Side-chain changes in a minibinder for a DUF3954 protein

The target is a DUF3954 domain-containing protein from Bacillales, possibly a single domain of it, and the binder is a 93-residue miniprotein. Nothing here has been assayed: all structures and effects on binding are a model's predictions.

Target sequence: MKEAARLKTIEINTSTNLLEIDIMEQKGSFAIVVCDGKARLTALPVHGETKIITHQGKVKRVKFDEGEDF

Starting design: SNATVTFTPPPPSSKGGPAAVLVIDPNGTFYVEPWYVEEDGEWKRLTLRPTVENGLLSIEIIKSVESDEEKKKLEEEMKEFSKKLKEVLKKLQ

The predicted pose of the binder on its target:
């Protein structure tokens, strides 16, 4: 089971509204989730679904591979 | 199953701050999944404007793209970003 330990906080420069990521450090697919002035970087599993759970317009949780097999 | 990103609840019926997701694959394909926020009686979306230079991905976070001119510029920037991203990721192979 994949865990949220892959979520890394990325700082957004408030003066420029920019965030920066070294893609040379990334392996595989990854996602940047931006919400409420905050950004998180996560690696994505090779297979499966990634769900962003929100409550009242804010990101509450990122879940990986939570589907049920047929 | 697939590597889709979904929001719960769906954007048009939701209230709160904006969210967006940029997903990048190792082959250089990418997509952006926008989220909507209500501001001053309007539904607005968060726009991500990525660039890449020397292996550094920079993303500017802006609210809504307003004019057709700005939309065309963004489309051109995204095409250029796509080319540069694929070139950089090819070097990582």
């Amino acid at each position: 089971m994949k865990e949220a330990a892959r979520l890394k906080t990325i700082e957004i420069n408030t003066s420029t509204n920019l965030l920066e990521i070294d893609i040379m450090e990334q392996k595989g697919s990854f996602a940047i989730v931006v919400c409420d002035g905050k950004a998180r970087l996560t690696a994505l599993p090779v297979h499966g679904e990634t769900k962003i759970i929100t409550h009242q317009g804010k990101v509450k949780r990122v879940k990986f591979d939570e589907g049920e097999d047929f | 199953s697939n590597a889709t990103v979904t929001f719960t609840p769906p954007p048009p019926s939701s209230k709160g701050g904006p969210a967006a997701v940029l997903v990048i694959d190792p082959n250089g394909t990418f997509y952006v999944e926008p989220w909507y926020v209500e501001e001053d009686g309007e539904w607005k979306r968060l726009t991500l404007r990525p660039t890449v230079e020397n292996g550094l991905l920079s993303i500017e976070i802006i609210k809504s793209v307003e004019s057709d001119e700005e939309k065309k510029k963004l489309e051109e920037e995204m095409k250029e970003f796509s080319k540069k991203l694929k070139e950089v990721l090819k070097k990582l192979q």

The starting design pairs three of its strands with target strands through backbone hydrogen bonds. Binder T4 to T8 run along target T50 to I52, binder A20 to I24 along target V34 to F30, and binder G55 to I61 along target I23 to N17. The contacting side chains are mostly nonpolar. Each round is compared with the reference, the best design so far, and its changes are kept only if it becomes the new reference.

Round 1. S1R leaves predicted binding essentially unchanged. Neither serine nor arginine holds a steady target contact from this terminal loop, which probably explains the indifference. The starting design remains the reference.

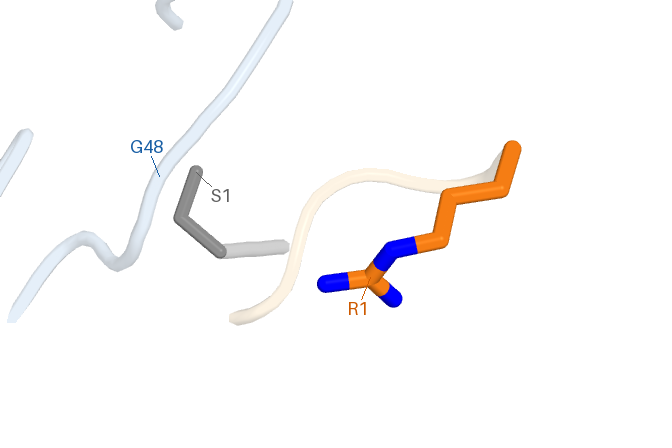
S1R near target G48, with the old binder overlaid on the new pose; in close-ups the old side chain is gray, the new one orange and target residues blue. In every panel, a dashed line is a polar contact in that particular model; a bond that most other predictions lack is treated as absent in the text.

Round 2. A20L+L57R is predicted to impair binding severely. Binder A20 makes a backbone hydrogen bond to target V34, while binder L57 makes one to target I21 and rests against target I21, I23 and F30. The variant cannot be placed reliably. A charge in that nonpolar cluster is a plausible cause, but this round cannot separate the two changes.

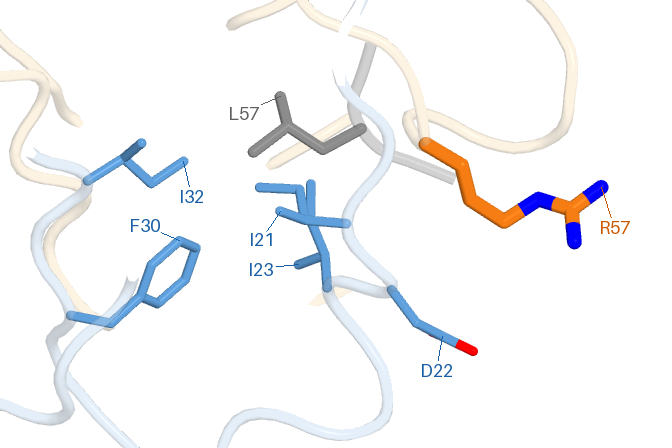
L57R with target I21, D22, I23, F30 and I32.

Round 3. With G55V, predicted affinity increases. Valine keeps glycine's backbone hydrogen bond to target I23 and adds a nonpolar contact with target M24, a likely source of the gain. Elsewhere, binder T6, T8 and P18 pick up contacts with target E49, I53 and T54 respectively, while binder A19 and L46 lose theirs. This design becomes the reference.

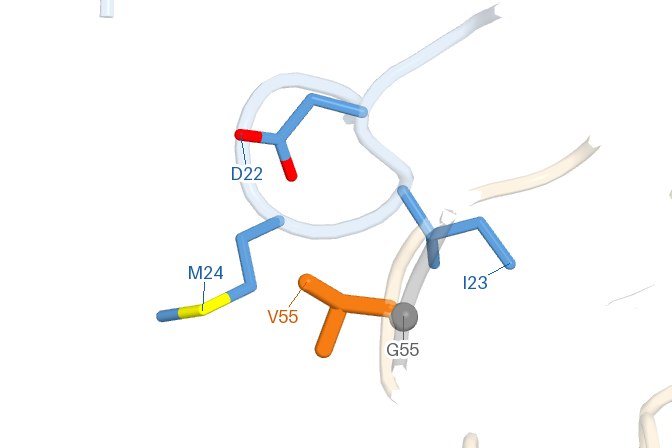
G55V with target D22, I23 and M24.

Round 4. P18L+I24A makes predicted binding much weaker. Binder P18 lies against target T54 and G57, whereas leucine only grazes its surroundings. Alanine retains I24's backbone bonding and contact with target F30, though it offers less nonpolar surface. Binder T8 also loses its hold on target I53 and T54. Either change could be responsible.

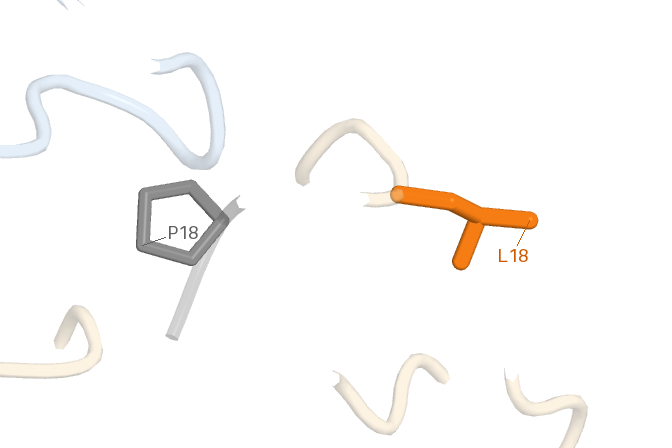
P18L, with the old binder overlaid on the new pose and no target residue near enough to draw.

Round 5. G17S+D25Y is predicted to improve binding. Binder position 17 has no steady target contact before or after. At position 25, aspartate's hydrogen bond to target S29 gives way to tyrosine packing against that residue. Binder A19 regains target C35, and binder L22 now packs with target I32. Neither change can be credited alone, and both join G55V in the new reference.

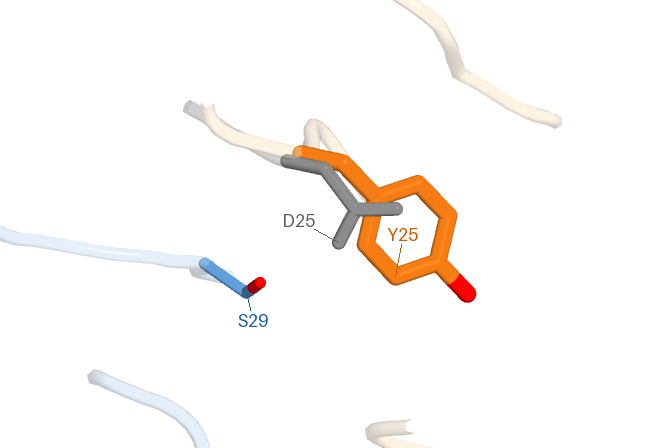
D25Y with target S29.

Round 6. For A20L, the predicted effect is negative. Leucine preserves the backbone bond to target V34 and adds side-chain contact there, but neighboring binder A19 loses target C35. The extra bulk may displace the adjoining loop. The milder loss here suggests that L57R contributed substantially in round 2, although the reference differs.

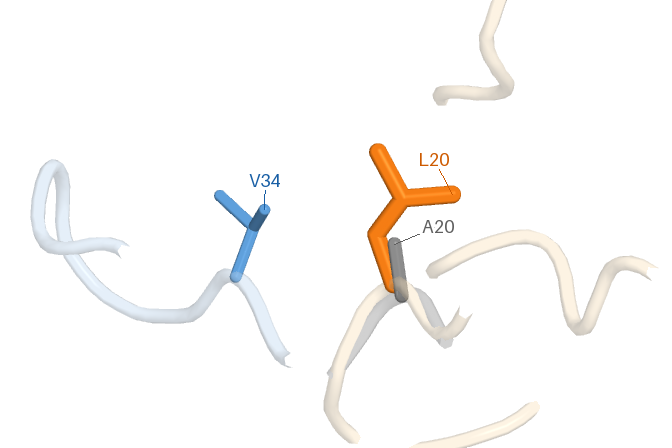
A20L with target V34.

Round 7. With I59R, predicted affinity decreases sharply. Binder I59 bonds to the backbone of target L19 and nestles against target L19 and I32. The arginine variant has no dependable pose, probably because these hydrocarbon side chains cannot compensate for burying a charge.

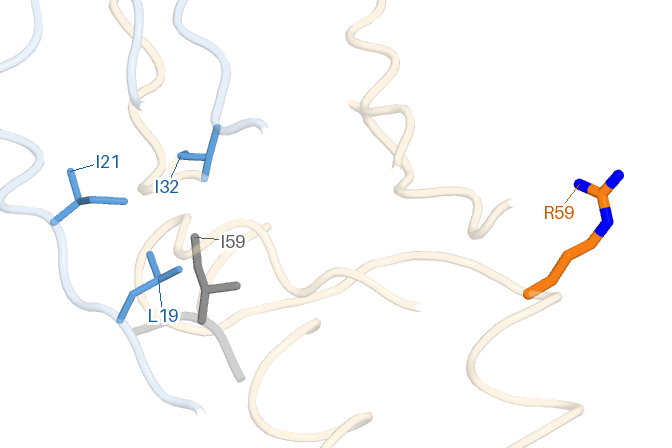
I59R with target L19, I21 and I32, the variant overlaid on the earlier design's pose.

Round 8. A19G gives weaker predicted binding. Alanine's methyl group sits against target C35, while glycine merely brushes target V34 and C35. Binder P10 and W35 gain contacts, but the backbone bond from binder T8 to target T54 disappears. The methyl group may help seat this loop.

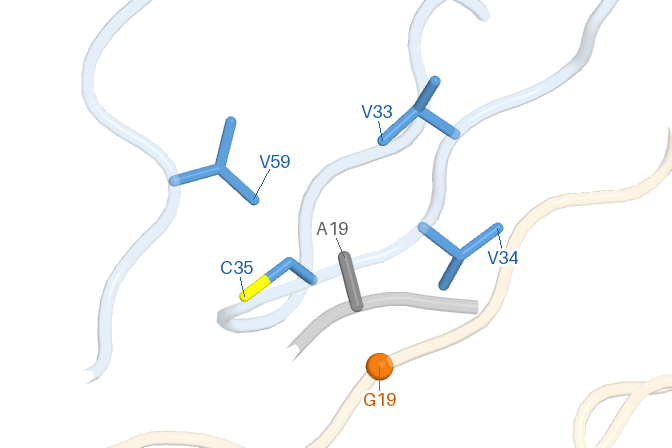
A19G with target V33, V34, C35 and V59.

Round 9. A20V+L48T has a strongly negative predicted effect. Valine keeps the backbone bond to target V34, but binder A19 loses target C35, as it did with leucine at position 20. The shorter, more polar threonine gives up binder L48's contact with target V34. Both changes may contribute.

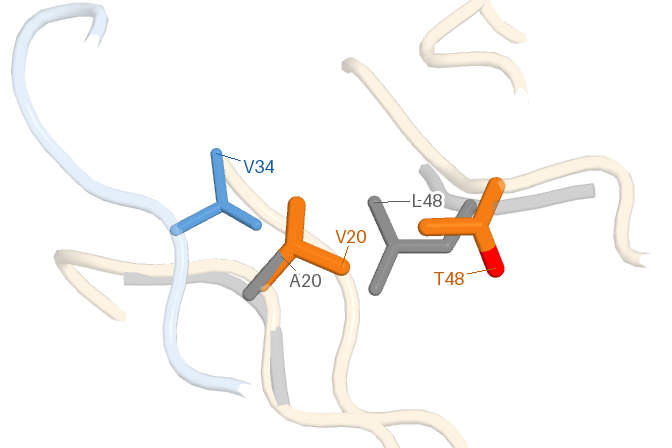
A20V+L48T with target V34.

Round 10. P18E+L48I is predicted to impair binding. Glutamate exchanges proline's packing on target T54 and G57 for backbone bonds to target D36 and G57, but brings its negative charge close to that of D36. Isoleucine scarcely reaches target V34, which leucine contacts. Repulsion and looser packing are both plausible causes.

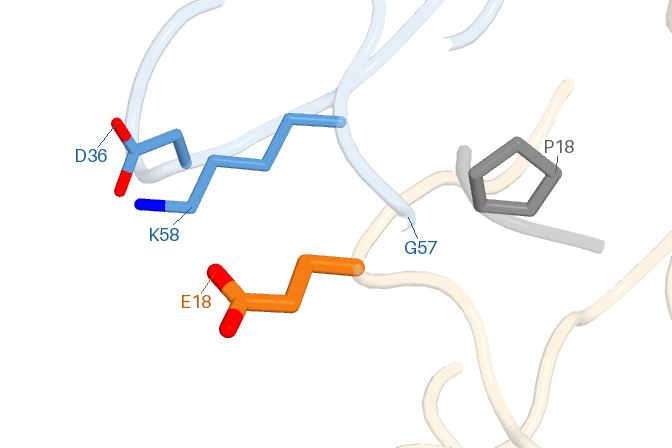
P18E with target D36, G57 and K58, the old binder overlaid on the new pose.

Round 11. With W35P+I59M, predicted affinity decreases. Proline loses binder W35's contact with target V34 and is generally ill suited to a strand. Methionine reproduces I59's contacts with target L19 and I32, although nearby binder I61 lets go of target I12 and N17. Position 59 seems to accommodate a nonpolar replacement better than a charge, but methionine's own effect is unresolved.

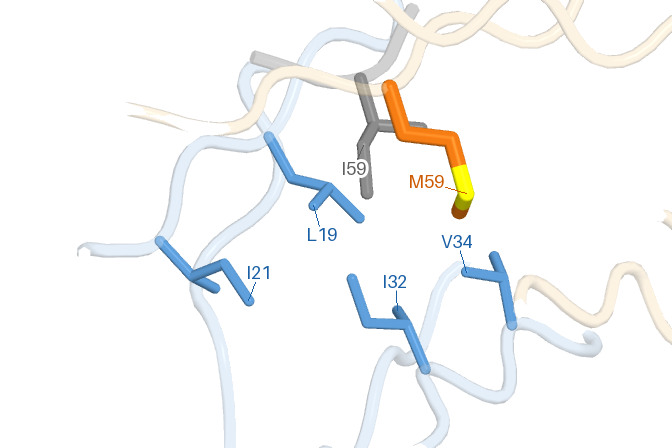
I59M with target L19, I21, I32 and V34.

Round 12. I24R leaves predicted binding far weaker. Arginine keeps isoleucine's backbone bonding and packing with target F30, and adds hydrogen bonds to the backbone of target Q26 and G28. However, binder L22 and I59 both lose target I32. The new polar bonds apparently cannot make up for disturbed nonpolar packing.

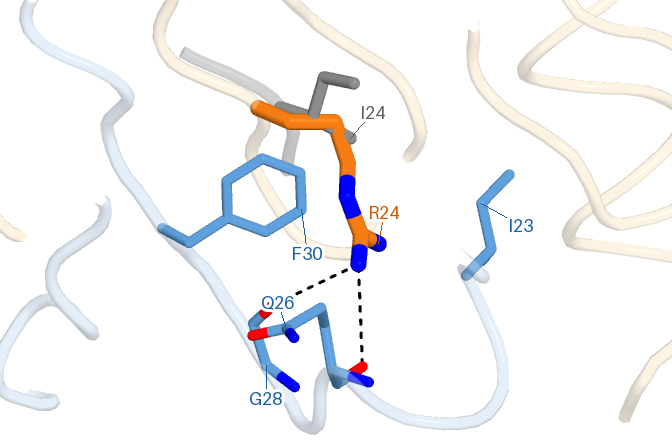
I24R with target I23, Q26, G28 and F30.

Round 13. I61D is predicted to impair binding greatly. Binder I61 touches target I12 and bonds to the backbone of target N17. With aspartate, no trustworthy pose emerges. A short, charged side chain is presumably a poor substitute for isoleucine at this nonpolar contact.

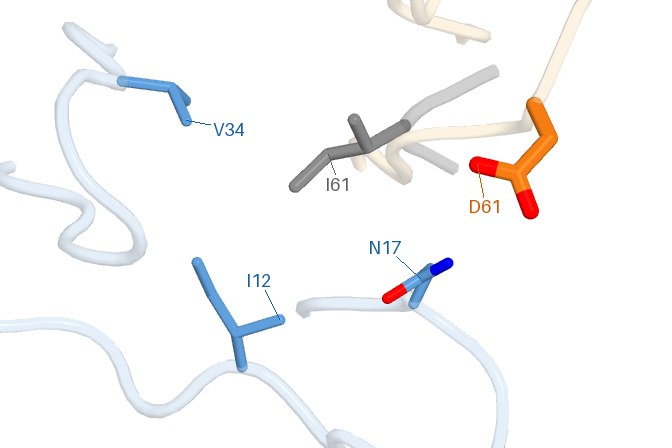
I61D with target I12, N17 and V34, the variant overlaid on the earlier design's pose.

Round 14. For L22Y, the predicted effect is large and negative. Tyrosine, like leucine, bonds to the backbone of target I32 and packs against it, but binder I59 loses its own contact with that residue. The ring may crowd the shared site, though the contacts hardly explain so large a loss.

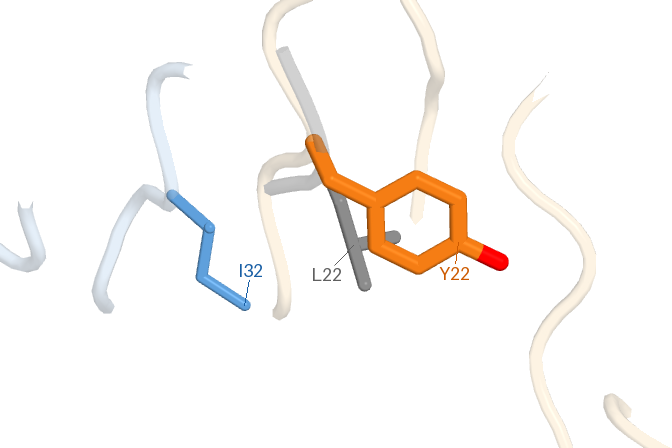
L22Y with target I32.

Round 15. With A19Y, predicted affinity decreases. Tyrosine extends alanine's contact with target C35 to target T54 and V59, yet the backbone bond from binder T8 to target T54 is lost, as with glycine. Alanine may be the size that best lets the loop and neighboring strand settle together.

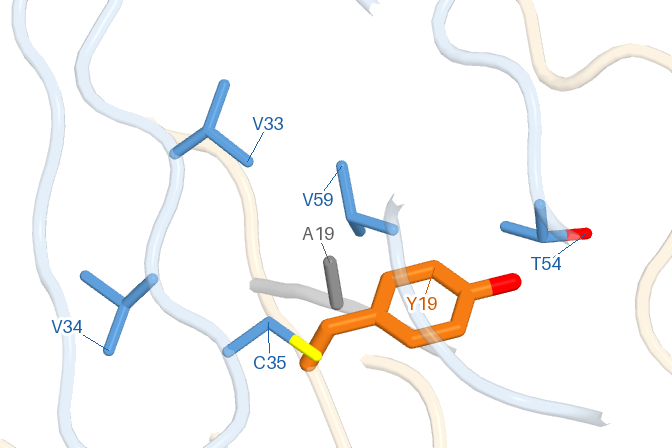
A19Y with target V33, V34, C35, T54 and V59.

Round 16. V5A makes predicted binding weaker. Binder V5 rests against target L44 and I52, and alanine holds neither. Hydrogen bonds from binder T6 to target E49 and from binder T8 to target T54 also vanish, suggesting that valine anchors the strand.

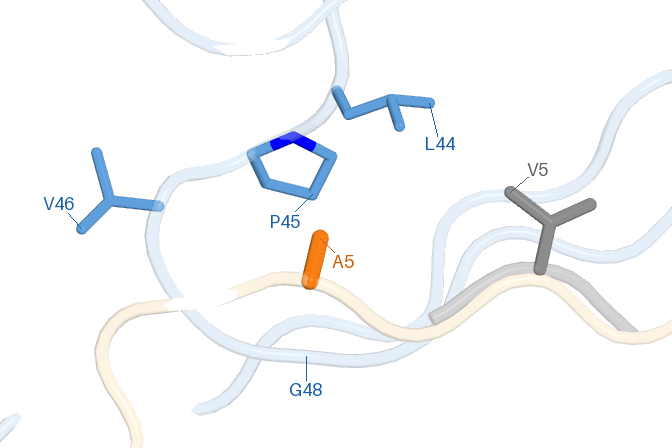
V5A with target L44, P45, V46 and G48, the old binder overlaid on the new pose.

Round 17. With P18W+I61W, predicted affinity decreases steeply. Both tryptophans lean on target V34. Position 18 trades proline's packing on target T54 and G57 for backbone bonds to target D36 and G57, while position 61 loses target I12 and N17. The rings may be too bulky, but their effects cannot be separated.

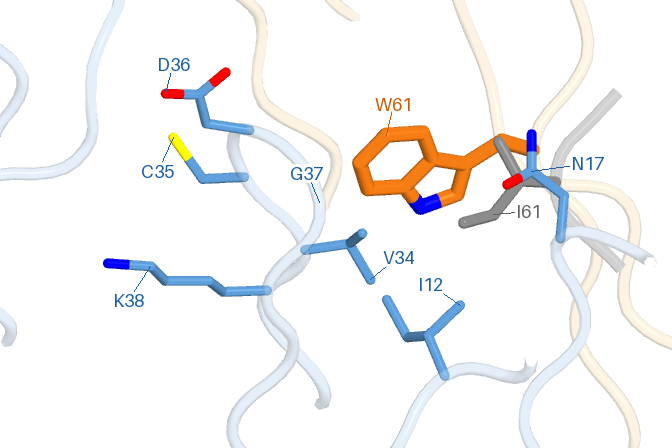
I61W with target I12, N17, V34, C35, D36, G37 and K38.

The best design overall comes from round 5 and carries G17S+D25Y+G55V. Its predicted binding is much stronger than that of the starting design, and its interface is modelled with confidence.

Final design: SNATVTFTPPPPSSKGSPAAVLVIYPNGTFYVEPWYVEEDGEWKRLTLRPTVENVLLSIEIIKSVESDEEKKKLEEEMKEFSKKLKEVLKKLQ

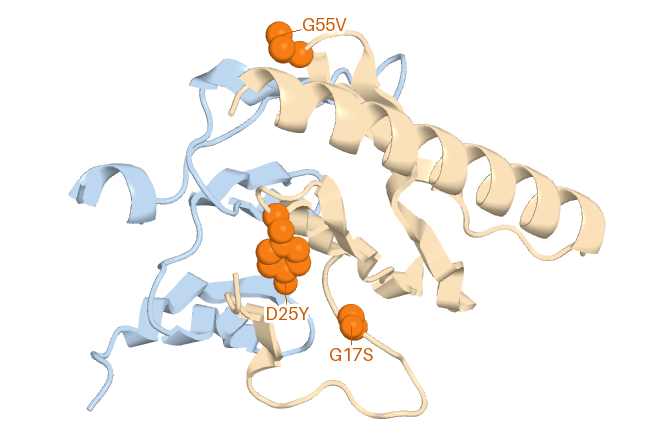
The final complex, with the target pale blue, the binder pale orange and side chains that differ from the start as orange spheres.

For this target, the predictions favor three paired strands supported by well-fitted aliphatic side chains. These are binder V5 against target L44 and I52, binder L22 and I59 around target I32, binder I24 and L57 at target F30, and binder I61 at target I12. They also favor valine at binder 55 beside target M24, and alanine at binder 19 and 20. Tyrosine at binder 25 with serine at 17 is supported only as a pair, and the case for keeping binder P18, W35 and L48 likewise rests on combined changes. The predictions argue against charges at binder 24, 59, 61 and probably 57, aromatic rings at 19 and 22, and smaller side chains at 5 and 19. They give little reason to add a contact if it costs the neighboring packing or strand pairing.